# Mutations in a nanobody designed against a BrnT family toxin

The target was a BrnT family toxin from Pseudomonadota.

Target sequence: MQFEWDPSKALINMEKHGIDFEDAIYVFAAPTLEFPDTRKDYGETRIIALGILDGRVLVVVYTDRADVRRIISARKANDHEQRTYHAALARRSPPDC

Starting nanobody, numbered sequentially along the chain: QVQLVESGGGVVQPGRSLRLSCAASGFTISSYDMGWYRQAPGKQRELVARIFILPDWTNYADSVKGRFTISRDNSKNTMYLQMNSLKPEDTAVYYCAARRRFSLTGEYQYWGQGTQVTVSS

Computed backbone of the complex, before any changes:
Amino acid sequence: MQFEWDPSKALINMEKHGIDFEDAIYVFAAPTLEFPDTRKDYGETRIIALGILDGRVLVVVYTDRADVRRIISARKANDHEQRTYHAALARRSPPDC
Amino acid sequence: QVQLVESGGGVVQPGRSLRLSCAASGFTISSYDMGWYRQAPGKQRELVARIFILPDWTNYADSVKGRFTISRDNSKNTMYLQMNSLKPEDTAVYYCAARRRFSLTGEYQYWGQGTQVTVSS
Repeated sequence: MQFEWDPSKALINMEKHGIDFEDAIYVFAAPTLEFPDTRKDYGETRIIALGILDGRVLVVVYTDRADVRRIISARKANDHEQRTYHAALARRSPPDC
Repeated sequence: QVQLVESGGGVVQPGRSLRLSCAASGFTISSYDMGWYRQAPGKQRELVARIFILPDWTNYADSVKGRFTISRDNSKNTMYLQMNSLKPEDTAVYYCAARRRFSLTGEYQYWGQGTQVTVSS
């Protein structure tokens, strides 16, 4: 998998959120909870991914272009998003709820 | 003792190829993000390519996409940069570097001494 991003937006993201895109991509090495980003018609499919990194849940927005994944933004998940992620992973356990 | 040693630099004509090697000792490259950077005289050091802990995960500078290929051979503890279709603007000192995953500062901890690549007729 190749990754790419706009270096200027990566700097803005680091200043605003304290998240390095070079680290953020590692959420995709573990299970993610993903949704289409329908806030706007971007002219491309954007995905919101909740994923865990170093014990912290992140929100990573990306779009795929052929075999290249383009990172658009990355931030820490809020409390609700963290609970959503962990609840989704708990539901993947064996049944007998 | 940690060490990164670049090799394979030289003087070549435009349109030719070179392959750079970065031999690591004192640590296992499969546990690190690795990269190639270059610095031309009077310019700031710039990214050329990164290879992540997952060896098929890569990132390239726009100026080299389609011409350069980063790879690693974990059994030889060595990273490579295959440079095809070389141009005079590729002339620089090339450095290999290693970064611990989750290094909060984003800094690369280990750097090689550099190898000169000169593309001229």

Binding was never measured; all structures and outcomes described here were computed predictions.

## Tyrosine in place of Phe52

Tyrosine in place of Phe52 was predicted to make the binder inferior to its parent, the starting design. In CDR2, the phenylalanine had rested against the target's helical Ile25 and Tyr26. The variant could not be placed reliably, but the added hydroxyl may have suited this largely nonpolar patch poorly.

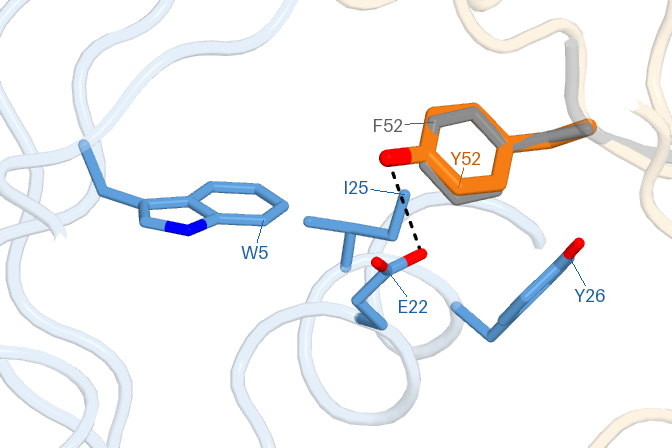
Tyrosine (orange) in place of Phe52 (gray), with target Trp5, Glu22, Ile25 and Tyr26 (blue). Each close-up shows one of several predicted models, with close polar atoms joined by dashes; the description keeps to bonds found in a majority of the models.

## Methionine in place of Phe52 and leucine in place of Arg101

Methionine in place of Phe52, with leucine in place of Arg101 in CDR3, was computed to be highly detrimental. Both original side chains had touched target Tyr26. The variant's binding geometry was uncertain, and neither mutation could be blamed individually.

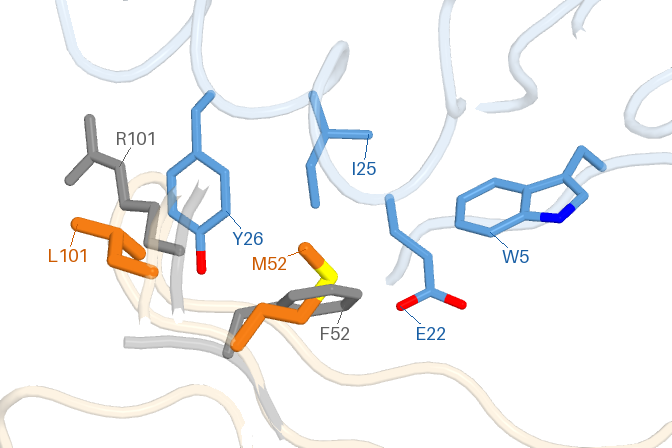
Methionine in place of Phe52 and leucine in place of Arg101, overlaid on the parent's pose, with target Trp5, Glu22, Ile25 and Tyr26.

## Methionine in place of Trp57

With methionine in place of Trp57, the predicted binding outlook was strongly negative. This CDR2 tryptophan had covered target Met1, Phe3, Ile25, Tyr26, Phe28 and Ala29. No dependable complex emerged; a slender, flexible chain probably could not fill a hydrophobic surface that accommodated a broad indole ring.

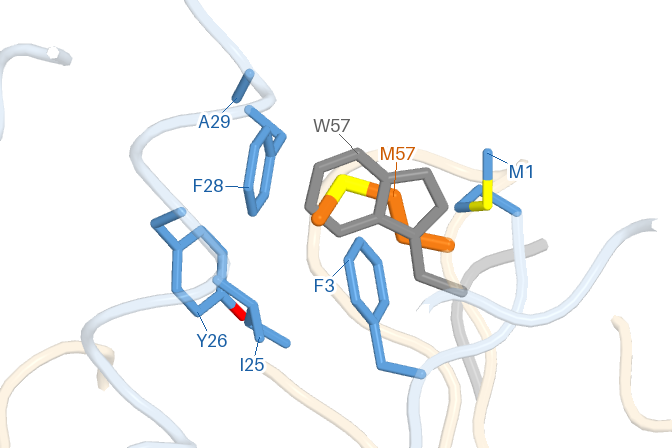
Methionine in place of Trp57, with target Met1, Phe3, Ile25, Tyr26, Phe28 and Ala29.

## Histidine in place of Arg101

With histidine in place of Arg101, modelled binding deteriorated sharply relative to the parent. The arginine had lain against target Tyr26. Histidine, shorter and mostly neutral, may have lacked the necessary reach or charge, although its own contacts remained unresolved.

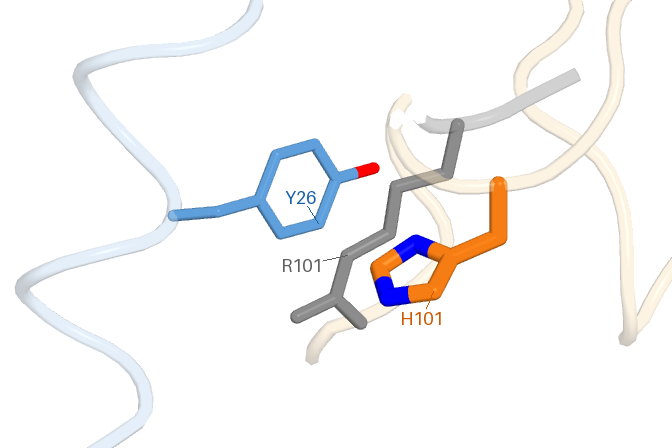
Histidine in place of Arg101, with target Tyr26.

## Tyrosine in place of Arg50

The variant with tyrosine in place of Arg50 was severely impaired in predicted binding. This CDR2 arginine had leaned on target Glu22 and formed a salt bridge with it. The variant had no clear placement, plausibly because a neutral ring could not replace that charge pairing.

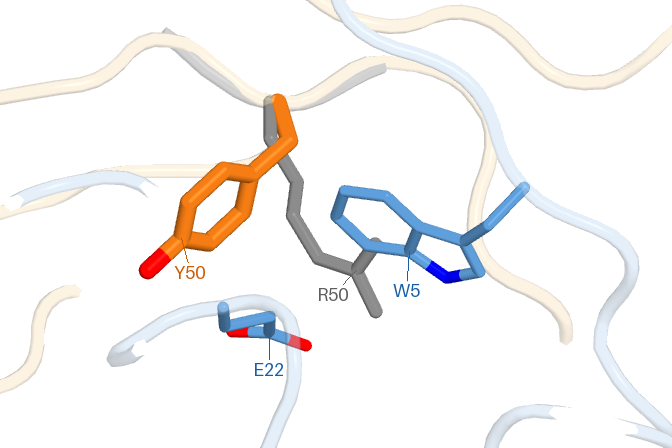
Tyrosine in place of Arg50, overlaid on the parent's pose, with target Trp5 and Glu22.

## Phenylalanine in place of Trp57 and glycine in place of Phe102

Expected binding strength with phenylalanine in place of Trp57 and glycine in place of Phe102 was lower than for the parent. One mutation shrank the ring on the target's hydrophobic patch, and the other removed a CDR3 side chain that had touched target Leu53. Either could have cost packing, but the new arrangement was too uncertain to tell.

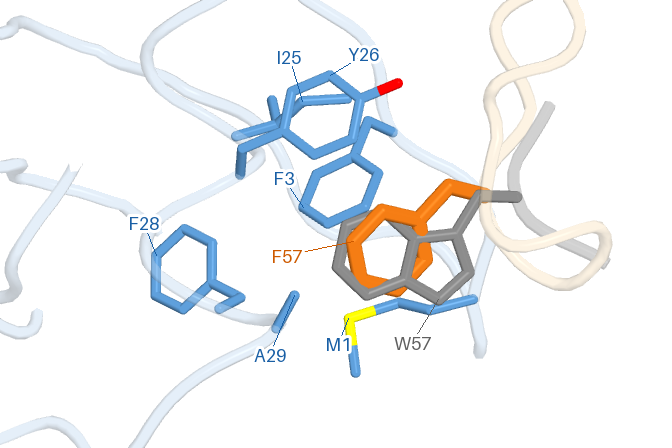
Phenylalanine in place of Trp57, with target Met1, Phe3, Ile25, Tyr26, Phe28 and Ala29.

## Isoleucine in place of Asp56

Isoleucine in place of Asp56 was predicted to make the binder far inferior to the parent. This CDR2 residue had met target Met1 through a hydrogen bond between backbones. No trustworthy pose resulted, and the bulky, β-branched side chain may have disfavored the loop shape supporting that bond.

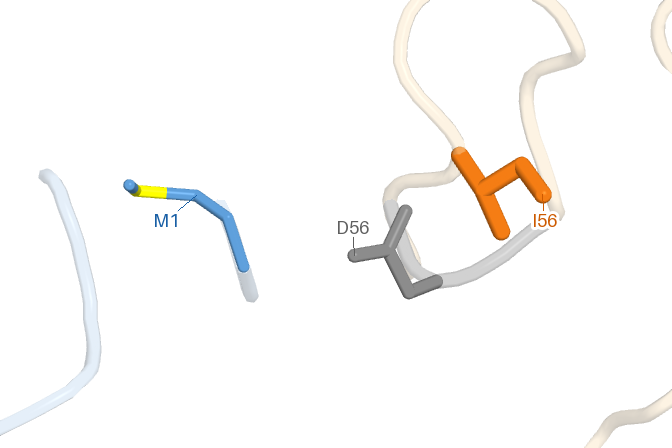
Isoleucine in place of Asp56, overlaid on the parent's pose, with target Met1.

## Glycine in place of Asp56

Glycine in place of Asp56 was computed to be beneficial, and this variant became the parent. The backbone bond to target Met1 persisted, while binder Leu54 gained contact with target Ala29 and binder Ile53 stopped packing against target Tyr26. Glycine tolerates backbone angles that other residues resist, isoleucine especially, so loop conformation could explain both results at this position.

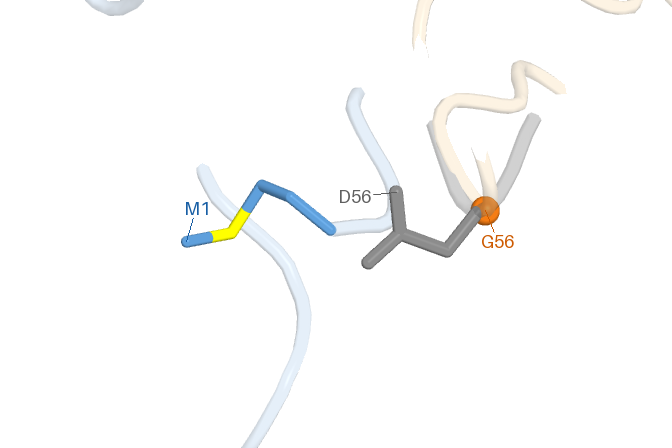
Glycine in place of Asp56, with target Met1.

## Tryptophan in place of Arg101

With tryptophan in place of Arg101, the predicted outlook was strongly negative. The arginine had still touched target Tyr26 in the new parent, whereas the variant could not be positioned with confidence. As with histidine, an aromatic ring seemed a poor substitute for a long, flexible, positive side chain.

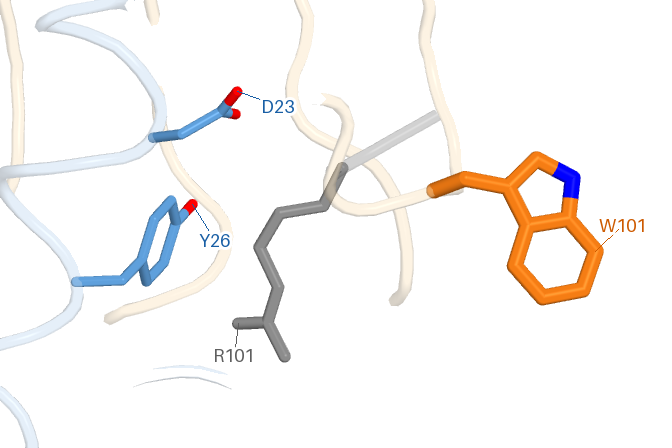
Tryptophan in place of Arg101, with target Asp23 and Tyr26.

## Proline in place of Leu54 and isoleucine in place of Leu104

With proline in place of Leu54 and isoleucine in place of Leu104, modelled binding improved, and both mutations were carried forward. In CDR2, position 54 exchanged contact with target Ala29 for contact with target Tyr26. In CDR3, position 104 had no persistent target contact before or after. Proline may have steadied its loop, but its contribution was not isolated.

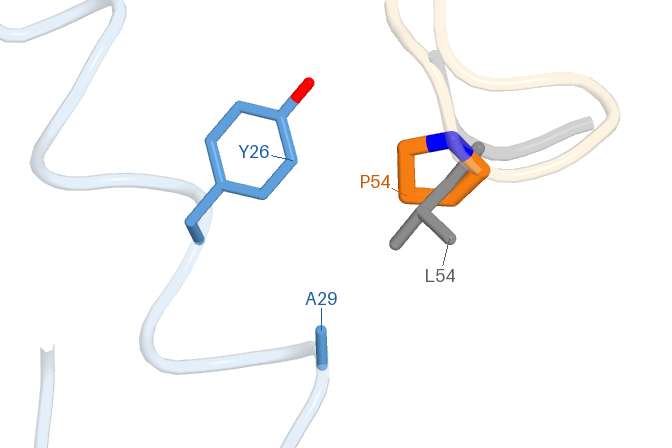
Proline in place of Leu54, with target Tyr26 and Ala29.

## Tyrosine in place of Phe52 and phenylalanine in place of Trp57

The variant with tyrosine in place of Phe52 and phenylalanine in place of Trp57 was severely impaired in predicted binding. The tyrosine kept its predecessor's packing and added a hydrogen bond to target Glu22, against which binder Arg99 no longer packed. The smaller ring at position 57 lost target Tyr26, although binder Pro54 gained target Ala29. The new contacts apparently did not compensate, and either mutation could have contributed to the decline.

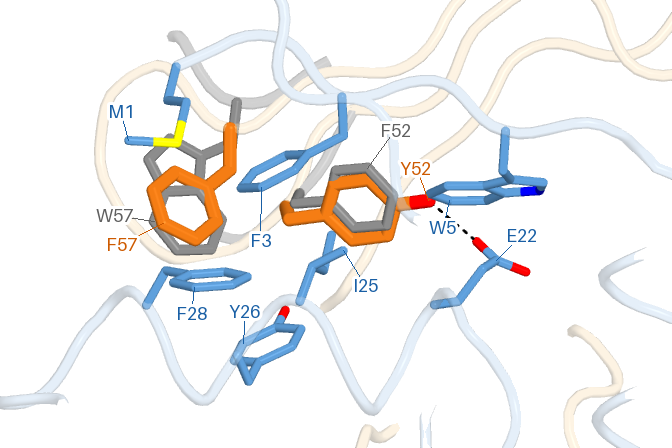
Tyrosine in place of Phe52 and phenylalanine in place of Trp57, with target residues including Phe3, Glu22, Ile25 and Tyr26.

## Tyrosine in place of Arg50 and methionine in place of Thr58

Expected binding strength with tyrosine in place of Arg50 and methionine in place of Thr58 was far lower than for the parent. The arginine had paired with target Glu22, and the CDR2 threonine had bonded backbone to backbone with target Met1 and Phe3. The new contacts were undetermined. Losing the arginine, already very costly alone, may have sufficed, leaving methionine's effect unknown.

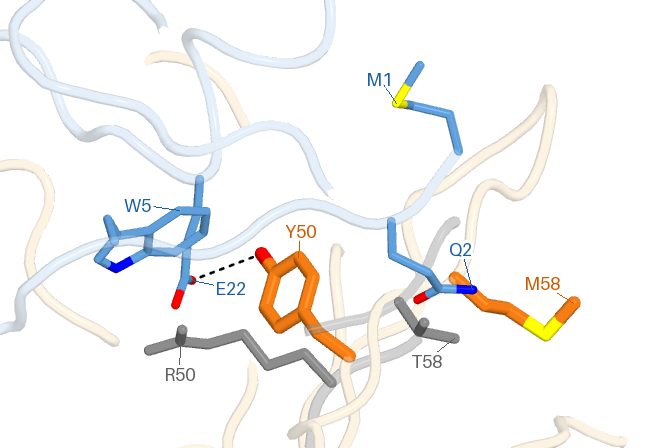
Tyrosine in place of Arg50 and methionine in place of Thr58, with target Met1, Gln2, Trp5 and Glu22.

## Phenylalanine in place of Ile53

Phenylalanine in place of Ile53 was predicted to make the binder far inferior to the parent. This CDR2 position kept its backbone hydrogen bond to target Tyr26 and added packing against it. Target Glu22 gained a salt bridge with binder Arg99 and lost a hydrogen bond from binder Tyr108. These contacts did not explain so large a decline.

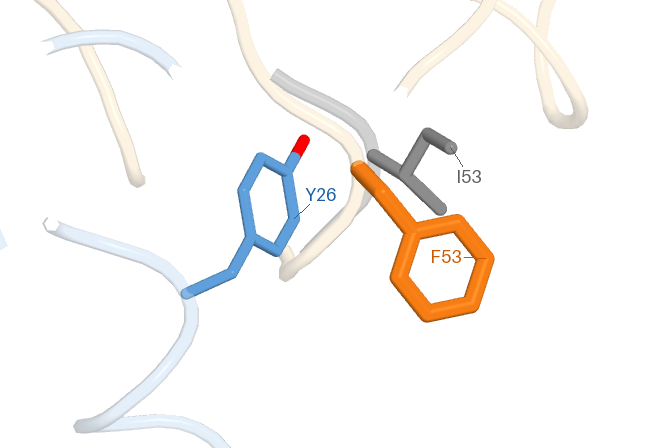
Phenylalanine in place of Ile53, with target Tyr26.

## Phenylalanine in place of Tyr108

Phenylalanine in place of Tyr108 was computed to be detrimental. Without its hydroxyl, this CDR3 residue lost its hydrogen bond to target Glu22 and made no lasting target contact. Binder Arg99 gained a salt bridge to that glutamate, which apparently did not offset the change.

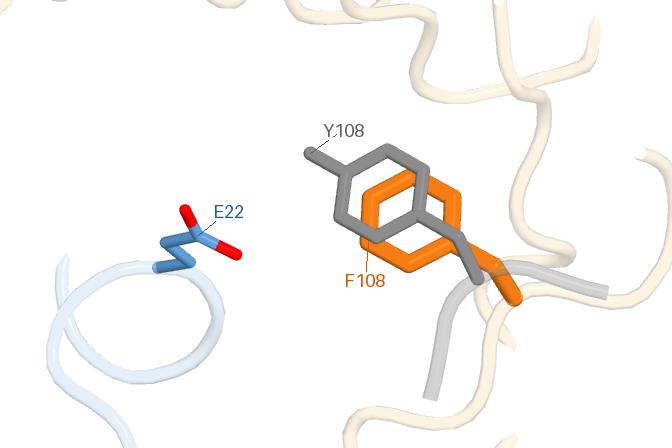
Phenylalanine in place of Tyr108, with target Glu22.

## Tyrosine in place of Asn59

With tyrosine in place of Asn59, the predicted outlook was positive, and this variant became the parent. The CDR2 asparagine had hydrogen-bonded to the backbone of target Phe3 and touched target Trp5. Tyrosine gave up that bond but lay against both Glu4 and Trp5 of the target, suggesting that broader packing was worth more here. Target Glu22 also gained a salt bridge with binder Arg99, while losing packing from binder Arg50 and the hydrogen bond from binder Tyr108.

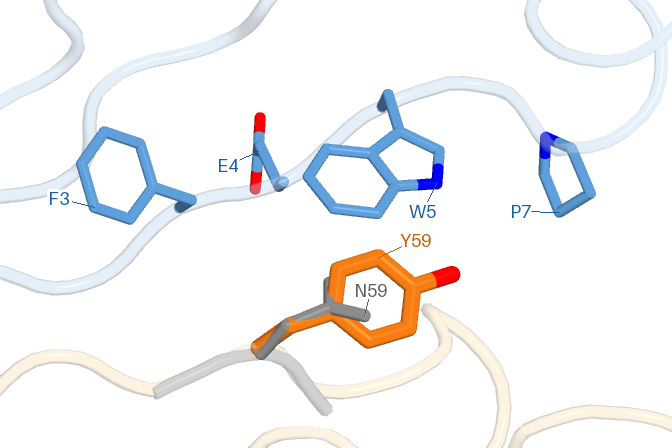
Tyrosine in place of Asn59, with target Phe3, Glu4, Trp5 and Pro7.

## Asparagine in place of Arg101

With asparagine in place of Arg101, modelled binding deteriorated sharply. In this parent, the arginine had touched target Asp23 and Tyr26 and formed a salt bridge with target Asp54. The short, neutral asparagine retained only the tyrosine contact, again suggesting a need for reach and charge. Binder Trp57 also lost target Tyr26, and packing against target Glu22 passed from binder Arg99 to binder Arg50.

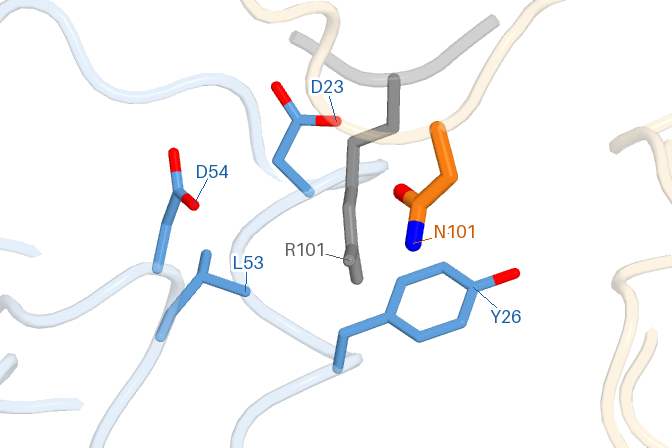
Asparagine in place of Arg101, with target Asp23, Tyr26, Leu53 and Asp54.

## The final design and what the predictions favored

The best design carried glycine in place of Asp56, proline in place of Leu54, isoleucine in place of Leu104 and tyrosine in place of Asn59. It was predicted to bind far better than the starting nanobody.

Final sequence: QVQLVESGGGVVQPGRSLRLSCAASGFTISSYDMGWYRQAPGKQRELVARIFIPPGWTYYADSVKGRFTISRDNSKNTMYLQMNSLKPEDTAVYYCAARRRFSITGEYQYWGQGTQVTVSS

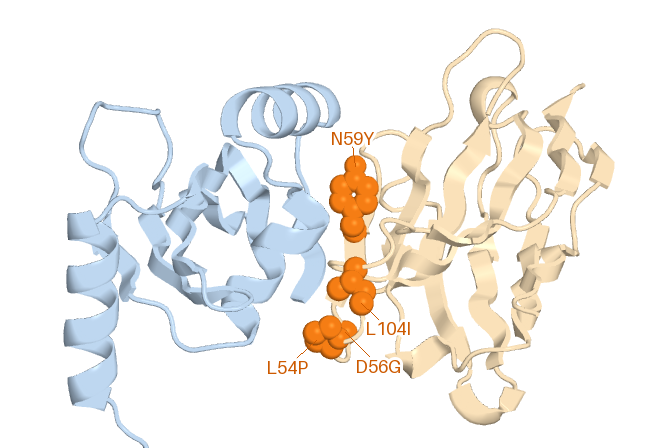
The final complex, with the target pale blue, the binder pale orange and side chains that differ from the start as orange spheres.

The predictions favored a binder whose CDR2 covered the hydrophobic surface around target Ile25 and Tyr26, with tryptophan at position 57 and phenylalanine at 52. Binder Gly56 and Thr58 paired with the target's N-terminal backbone, and tyrosine at 59 extended the packing to target Glu4 and Trp5. Proline at 54 was favored too, though tested only alongside isoleucine at 104.

The target's acidic residues appeared to call for long, positive side chains. Binder Arg50 paired with target Glu22, binder Arg99 with target Asp20, Glu22 and Asp23, and binder Arg101 with target Asp54, although position 99 was never varied. Within the binder, the predictions argued against replacing Arg50 or Arg101, shrinking Trp57, placing isoleucine at 56 or phenylalanine at 53, adding a hydroxyl to Phe52, or removing the one on Tyr108.